The target is ADP-ribose pyrophosphatase from Wenxinia, possibly one domain of it, and the binder is a 94-residue minibinder.

Target sequence: MERKLEPAATSHNRAAFDGAKVALFVGERLVIMRRDDRPDIDYPGLLDFPGGGREGDETPLETVVRETREEVGLRLTEADMVWRRDFVSVSAPGWTVWFYVARLSASAEADIVLGDEGQGWELMTPHSFLSRSDAVPSLQHRLAVWLNGR

Starting binder sequence: SLKYDLSKLSKDQQKVALKYIKKFKKLFEKHDEEGEEEGAEEKFDKEYSKIFDEAFEEFKKVTTPEDLENAKPVNVEFDGKYTINFGLLLELLR

Co-folded model of the target and the binder:
Amino acid sequence: MERKLEPAATSHNRAAFDGAKVALFVGERLVIMRRDDRPDIDYPGLLDFPGGGREGDETPLETVVRETREEVGLRLTEADMVWRRDFVSVSAPGWTVWFYVARLSASAEADIVLGDEGQGWELMTPHSFLSRSDAVPSLQHRLAVWLNGR
Amino acid sequence: SLKYDLSKLSKDQQKVALKYIKKFKKLFEKHDEEGEEEGAEEKFDKEYSKIFDEAFEEFKKVTTPEDLENAKPVNVEFDGKYTINFGLLLELLR
């Protein structure tokens, strides 16, 4: 495993970022969401990871923890994160997005509660997600970077 | 239906791509037939990972620095349901 969580000071150096996502393992499967199927949002109806846009002066960790709680009801801490990396934002190329990998025990499945957004959730193995033509492509890329480096 | 355009790959890369298109096609067909059986998702995950890793190593052997500099997205679609992105494999070689 090549991953080390970056020091908290690096994540708080106030570098410009517009959002954070997490590949969230519950046991050996990822928590996958289905985006709303509306024409006014990016990637309507595609498979997605928990996460979203920065609010206020949040750090990347604060963003992903907040969004995960709101969207799927799971509580993450820094200790749950096994990898993180910034990437160039597809939607805002002058900005970065943060991509985390986190692990919770399989028992956390019972704690999942879908929030107000999205059409549902399911658990999916990592390579099943990579194989889907209806998944957000940038997330497939970022997941594959982690999988190849571990 | 199987949809792809390999023209952006080098001749040697095309040979590797065609080999692995066949392997992934068989995997996806097997998964469509057996995917609702107990343990099918874990089996698919392991088989996909093995084929992907093999493809990565073979692409590494035939991909030059010039190929990486000129890399373009190369998606292969299987029945509108599955996709393999050989452009992604090339990005991983950088």

Every structure and every binding outcome described here comes from a structure prediction model, not from a laboratory measurement.

### Mutant 1: F44V

The starting design is the first incumbent. Phe44 sits on the binder's helix 2, where its aromatic ring lies against the target's Ser128 and Ser131. The change swaps that ring for valine, which is still greasy but much smaller.

The F44V mutant will lose a great deal of affinity for the target, the model predicts, so the incumbent stays. Val44 has no reliably placed position against the target, so no new contacts can be read. A likely reason is size: valine offers far less surface than phenylalanine to cover the two serines.

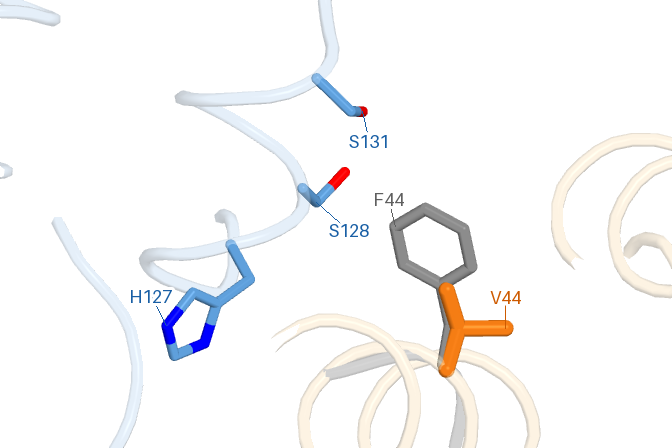
Close-up of F44V laid onto the earlier design's pose, with the old side chain in gray, the new one in orange and the target's His127, Ser128 and Ser131 in blue. These views use one predicted model apiece and draw its polar contacts as dashes; the text goes by what most predictions agree on, which may be fewer bonds.

### Mutant 2: L88I

Leu88 is on the binder's helix 4, and it rests against the target's His141 and Ala144. The change to isoleucine keeps the size and the greasiness, but moves the branch point of the side chain closer to the backbone.

If I had to sum up L88I in a word, it'd be better, as a prediction. This mutant becomes the incumbent. Ile88 still touches His141, but it now meets Gln140 in place of Ala144. Since the two side chains contain the same atoms, the gain probably comes from shape, with isoleucine fitting this patch more closely.

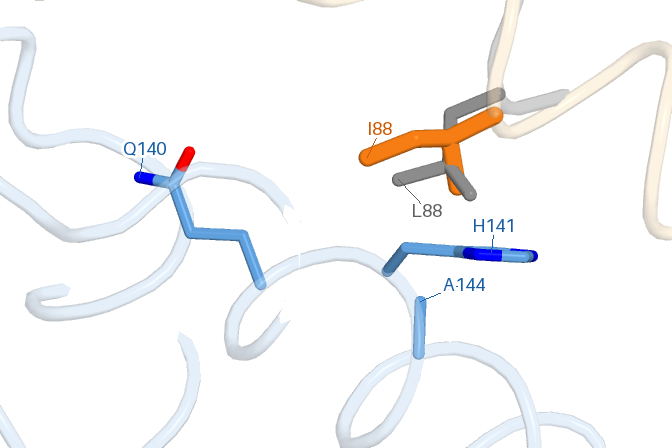
Close-up of L88I with the target's Gln140, His141 and Ala144.

### Mutant 3: Y48S

Tyr48, on the binder's helix 2, covers three target residues at once: His127, Leu130 and Ser131. The change to serine keeps a hydroxyl group but removes the whole ring.

Tried Y48S; binding to the target drops sharply, per model, and the incumbent is kept. The model cannot settle Ser48 against the target, so none of the three old contacts can be counted on. The likely loss is the ring itself, because serine is too small to span what tyrosine covers.

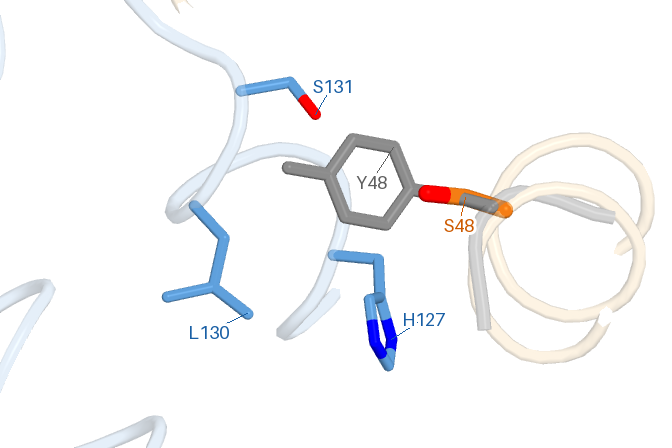
Close-up of Y48S with the target's His127, Leu130 and Ser131.

### Mutant 4: L93W

Leu93 lies on the binder's helix 4, next to Leu92, but has no lasting contact with the target. The change puts tryptophan, the largest side chain, in its place.

Predicted binding to the target under L93W is badly impaired, and the incumbent stands. Trp93 gains no lasting contact of its own, while the binder's Ile88 loses its touch on the target's Gln140. The added bulk may disturb the helix around it, though one lost contact hardly explains so large a drop.

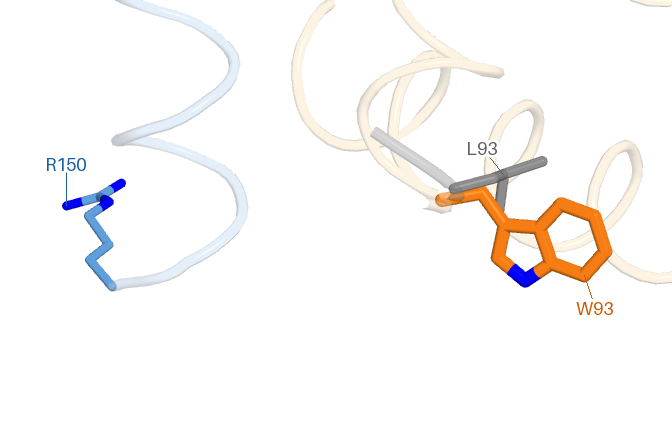
Close-up of L93W with the target's Arg150.

### Mutant 5: K81R and Y82W

These two changes fall side by side on the binder's strand 2. Lys81 holds the target's Ser133 through hydrogen bonds from its backbone, not its side chain. Tyr82 rests its ring on Ser131. Arginine keeps the positive charge at 81, and tryptophan keeps an aromatic group at 82 while making it larger.

The K81R, Y82W mutant will lose much of its affinity for the target, according to the model, and is set aside. Neither new residue has a dependable position, so the backbone pairing with Ser133 and the contact with Ser131 are both in doubt. The larger ring may crowd the strand, but the changes come together and neither can be blamed alone.

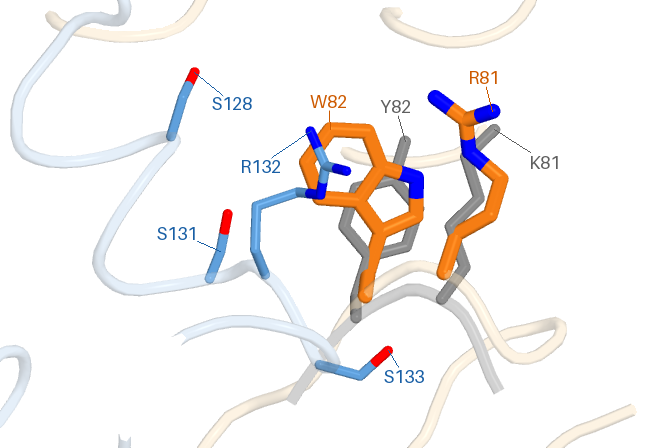
Close-up of K81R and Y82W with the target's Ser128, Ser131, Arg132 and Ser133.

### Mutant 6: K8L and D32E

Both positions lie away from the target. Lys8 is in a loop of the binder and Asp32 is on its helix 1, and neither has a lasting contact across the interface. The first change trades a charged side chain for a greasy one; the second keeps the negative charge and lengthens the side chain slightly.

If I had to sum up K8L with D32E in a word, it'd again be better, as far as the model can tell. The pair is carried forward in the new incumbent. Neither Leu8 nor Glu32 touches the target, so the contacts do not explain the gain. An effect within the binder itself is possible, but nothing here shows which change matters.

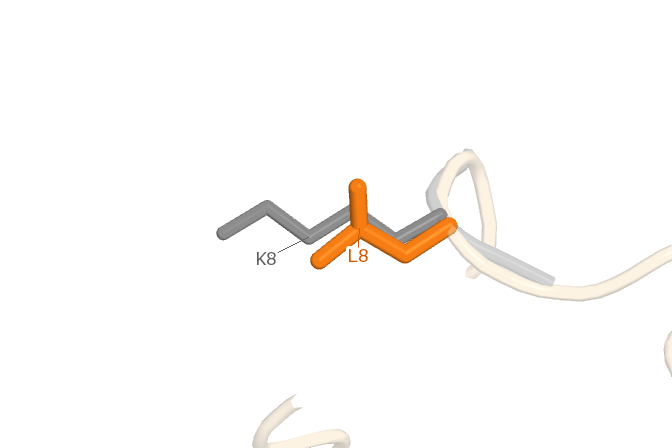
Close-up of K8L, where no target residue is close enough to be drawn.

### Mutant 7: I88T

This change returns to position 88 on helix 4, where the incumbent's Ile88 touches the target's Gln140 and His141. Threonine is also branched near the backbone, but it is shorter and carries a hydroxyl group.

Tried I88T; binding to the target drops, per model, and Ile88 remains. Thr88 keeps His141 but loses Gln140. The likely reason is polarity: threonine gives this contact a less greasy surface than isoleucine does.

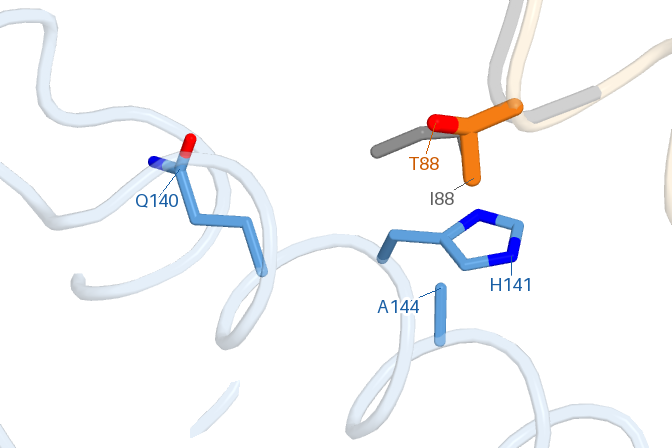
Close-up of I88T with the target's Gln140, His141 and Ala144.

### Mutant 8: L92F

Leu92, one turn further along helix 4, nestles against the target's Ala144, Val145 and Asn148. The change to phenylalanine stays greasy but adds a flat, bulkier ring.

Binding to the target under L92F is severely impaired in the prediction, and the incumbent is unchanged. Phe92 still touches Ala144 and Asn148 but loses Val145. Contacts elsewhere go too: Tyr48 leaves Leu130, Ser49 leaves His127 and Ile88 leaves Gln140. The ring is probably too large for the space leucine fills, which would shift the binder as a whole.

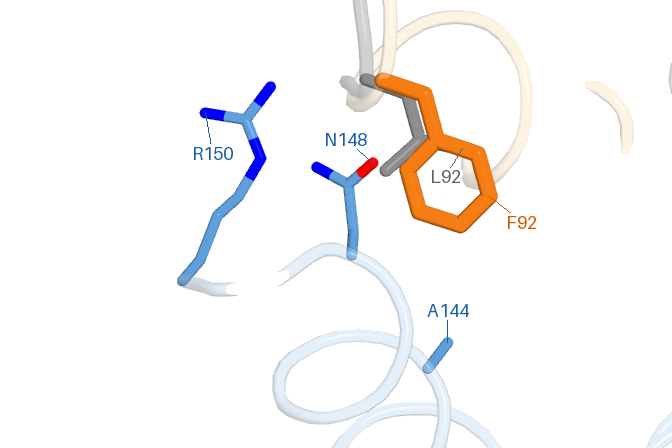
Close-up of L92F with the old binder laid onto the new pose, and the target's Ala144, Asn148 and Arg150.

### Mutant 9: I88A

Position 88 is tested again, with Ile88 still touching the target's Gln140 and His141. Alanine is nonpolar like isoleucine, but it is cut back to a single methyl group.

The I88A mutant will lose affinity for the target by a wide margin, in the model's view, and the incumbent holds. Ala88 cannot be placed with any certainty, so neither old contact can be relied on. Alanine is probably just too short to fill the gap.

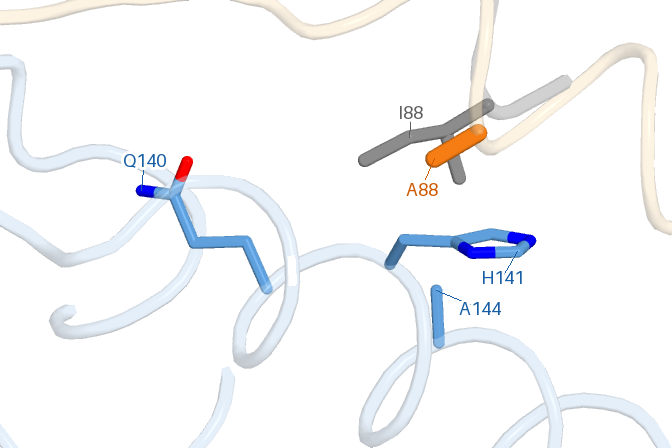
Close-up of I88A with the target's Gln140, His141 and Ala144.

### Mutant 10: D45I and L92I

Asp45, on the binder's helix 2, hydrogen-bonds with the target's Thr125 and His127, and its side chain also reaches the backbone of His127. Leu92 fills its place beside Ala144, Val145 and Asn148. Both become isoleucine, which costs position 45 its charge and changes only the shape at position 92.

If I had to sum up D45I with L92I in a word, it'd be worse, and by a lot, on the model's evidence. The incumbent stays. Neither isoleucine settles into a trustworthy position. Isoleucine's side chain cannot hydrogen-bond as aspartate's does, which may account for much of the loss, but this mutant alone cannot separate the two changes.

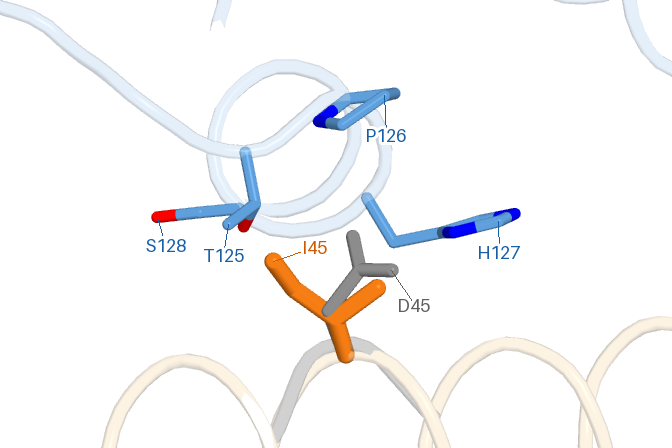
Close-up of D45I laid onto the earlier design's pose, with the target's Thr125, Pro126, His127 and Ser128.

### Mutant 11: D45F

Here position 45 changes by itself. The same aspartate, with its hydrogen bonds to the target's Thr125 and His127, gives way to phenylalanine, which is large, aromatic and uncharged.

Tried D45F; binding to the target falls steeply, per model, and Asp45 is retained. Phe45 has no clear resting place in the prediction. The probable cause is the lost hydrogen bonding, which a purely greasy ring cannot replace.

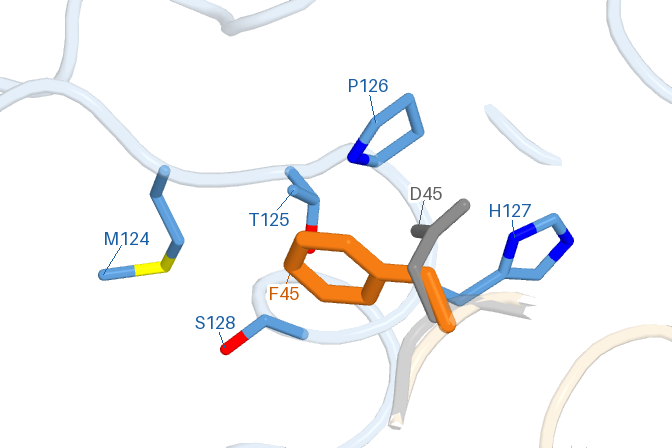
Close-up of D45F laid onto the earlier design's pose, with the target's Met124, Thr125, Pro126, His127 and Ser128.

### Mutant 12: S49D

Ser49 follows Tyr48 on helix 2 and makes a small contact with the target's His127. The change to aspartate adds a negative charge and a little length.

Predicted binding to the target under S49D is heavily impaired, so the incumbent keeps its serine. Yet Asp49 still touches His127 and even forms a salt bridge with the target's Arg150. The contacts therefore do not explain the result. It is a useful warning that a new charge pair does not guarantee a better predicted binder.

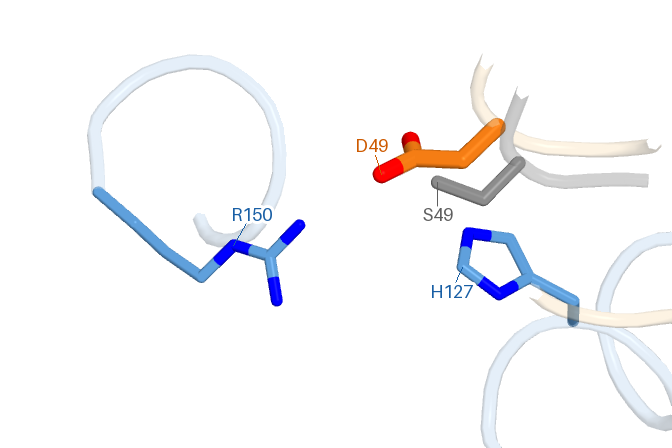
Close-up of S49D with the target's His127 and Arg150.

### Mutant 13: D45W

Asp45 is changed once more, with the same hydrogen bonds to Thr125 and His127 at stake. Tryptophan is bulky and aromatic, but unlike phenylalanine it has one ring nitrogen able to hydrogen-bond.

The D45W mutant will lose affinity for the target, and the model expects the loss to be large. The incumbent is not replaced. Trp45 finds no well-defined position. As with the other replacements here, the missing carboxylate is the likeliest reason; one polar group on a big ring does not appear to make up for it.

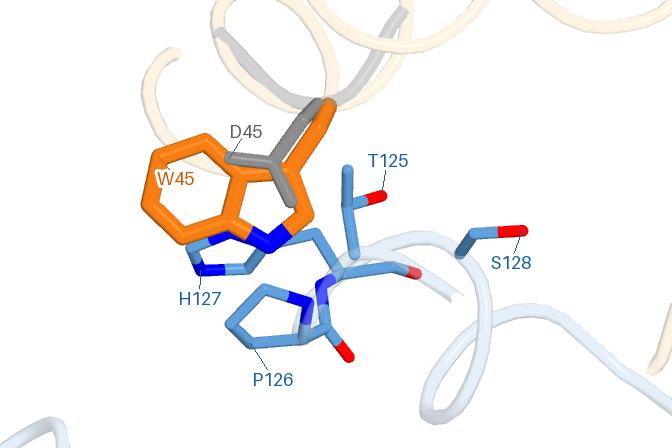
Close-up of D45W laid onto the earlier design's pose, with the target's Thr125, Pro126, His127 and Ser128.

### Mutant 14: F56K

Phe56 is on the binder's helix 2, and in the incumbent its ring only grazes the target's Asn148. The change replaces it with lysine, which is long, flexible and positively charged.

If I had to sum up F56K in a word, it'd be better, on the model's prediction, and the mutant becomes the incumbent. Lys56 now hydrogen-bonds with Asn148. Polarity is the likely reason: asparagine is a polar partner, and lysine can bond with it where phenylalanine's ring offers little.

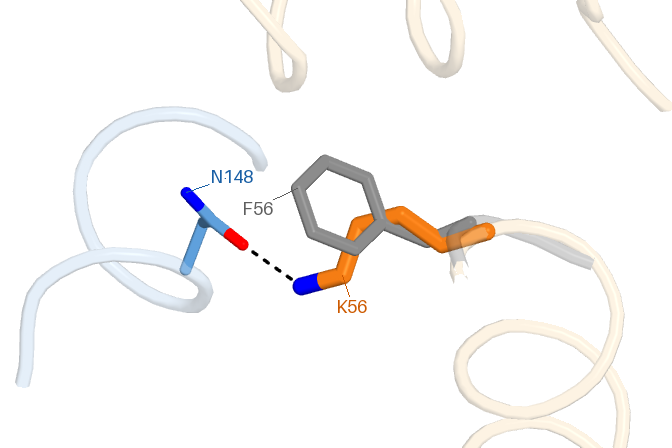
Close-up of F56K with the target's Asn148.

### Mutant 15: I88V

Ile88 touches the target's Gln140 and His141, as before. Valine keeps the branched, greasy character and is shorter by one carbon.

Tried I88V; binding to the target holds about steady, per model, so the incumbent keeps Ile88. Val88 stays on His141 but lets go of Gln140. Elsewhere, the binder's Glu41 comes to rest on the target's Arg29, and its Glu91 hydrogen-bonds with His141. These gains may offset the lost contact.

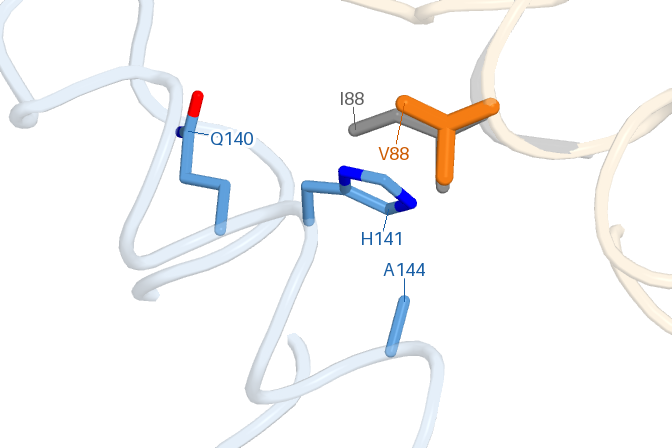
Close-up of I88V with the target's Gln140, His141 and Ala144.

### The final design

The overall best is the mutant from F56K, which combines K8L, D32E, F56K and L88I. It is predicted to bind far better than the starting design, with a confidently modelled interface.

Final binder sequence: SLKYDLSLLSKDQQKVALKYIKKFKKLFEKHEEEGEEEGAEEKFDKEYSKIFDEAKEEFKKVTTPEDLENAKPVNVEFDGKYTINFGILLELLR

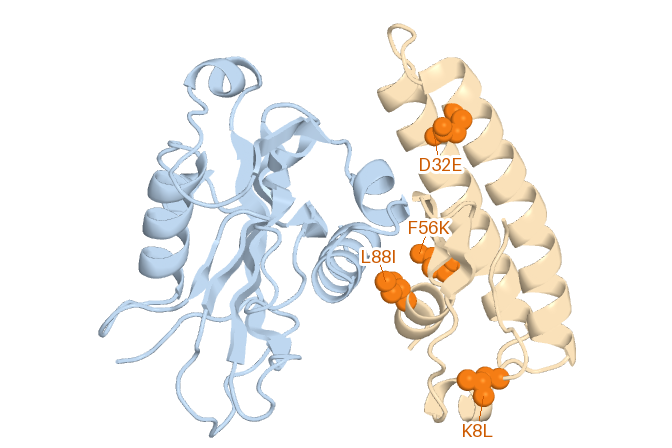
The whole final complex, with the target in pale blue, the binder in pale orange and the side chains that differ from the start as orange spheres.

### What this target wants from a binder

The predictions favor a binder whose helix 2 carries both greasy and polar contacts. Position 45 asks for aspartate, to hydrogen-bond with Thr125 and His127: phenylalanine and tryptophan each fail there alone, and isoleucine fails in company with L92I. Positions 44 and 48 favor large aromatic side chains over Ser128, Ser131 and their neighbors, though only one small replacement was tried at each. Position 49 does better with serine than with aspartate, despite the salt bridge. At position 56, lysine suits the polar Asn148 better than phenylalanine.

On helix 4, position 88 wants a branched, greasy side chain against His141. Isoleucine and valine are about equal, leucine and threonine are less favored, and alanine is much worse. Position 92 favors leucine over the bulkier phenylalanine; isoleucine there remains unresolved, because it was tried only alongside D45I. Tryptophan is best avoided at neighboring position 93, even though that residue has no lasting contact with the target.

Strand 2 pairs its backbone with Ser131 and Ser133, and Tyr82 adds a ring over Ser131. The predictions favor leaving Lys81 and Tyr82 together as they are, without showing which matters more. K8L and D32E help as a pair, for reasons the contacts do not reveal.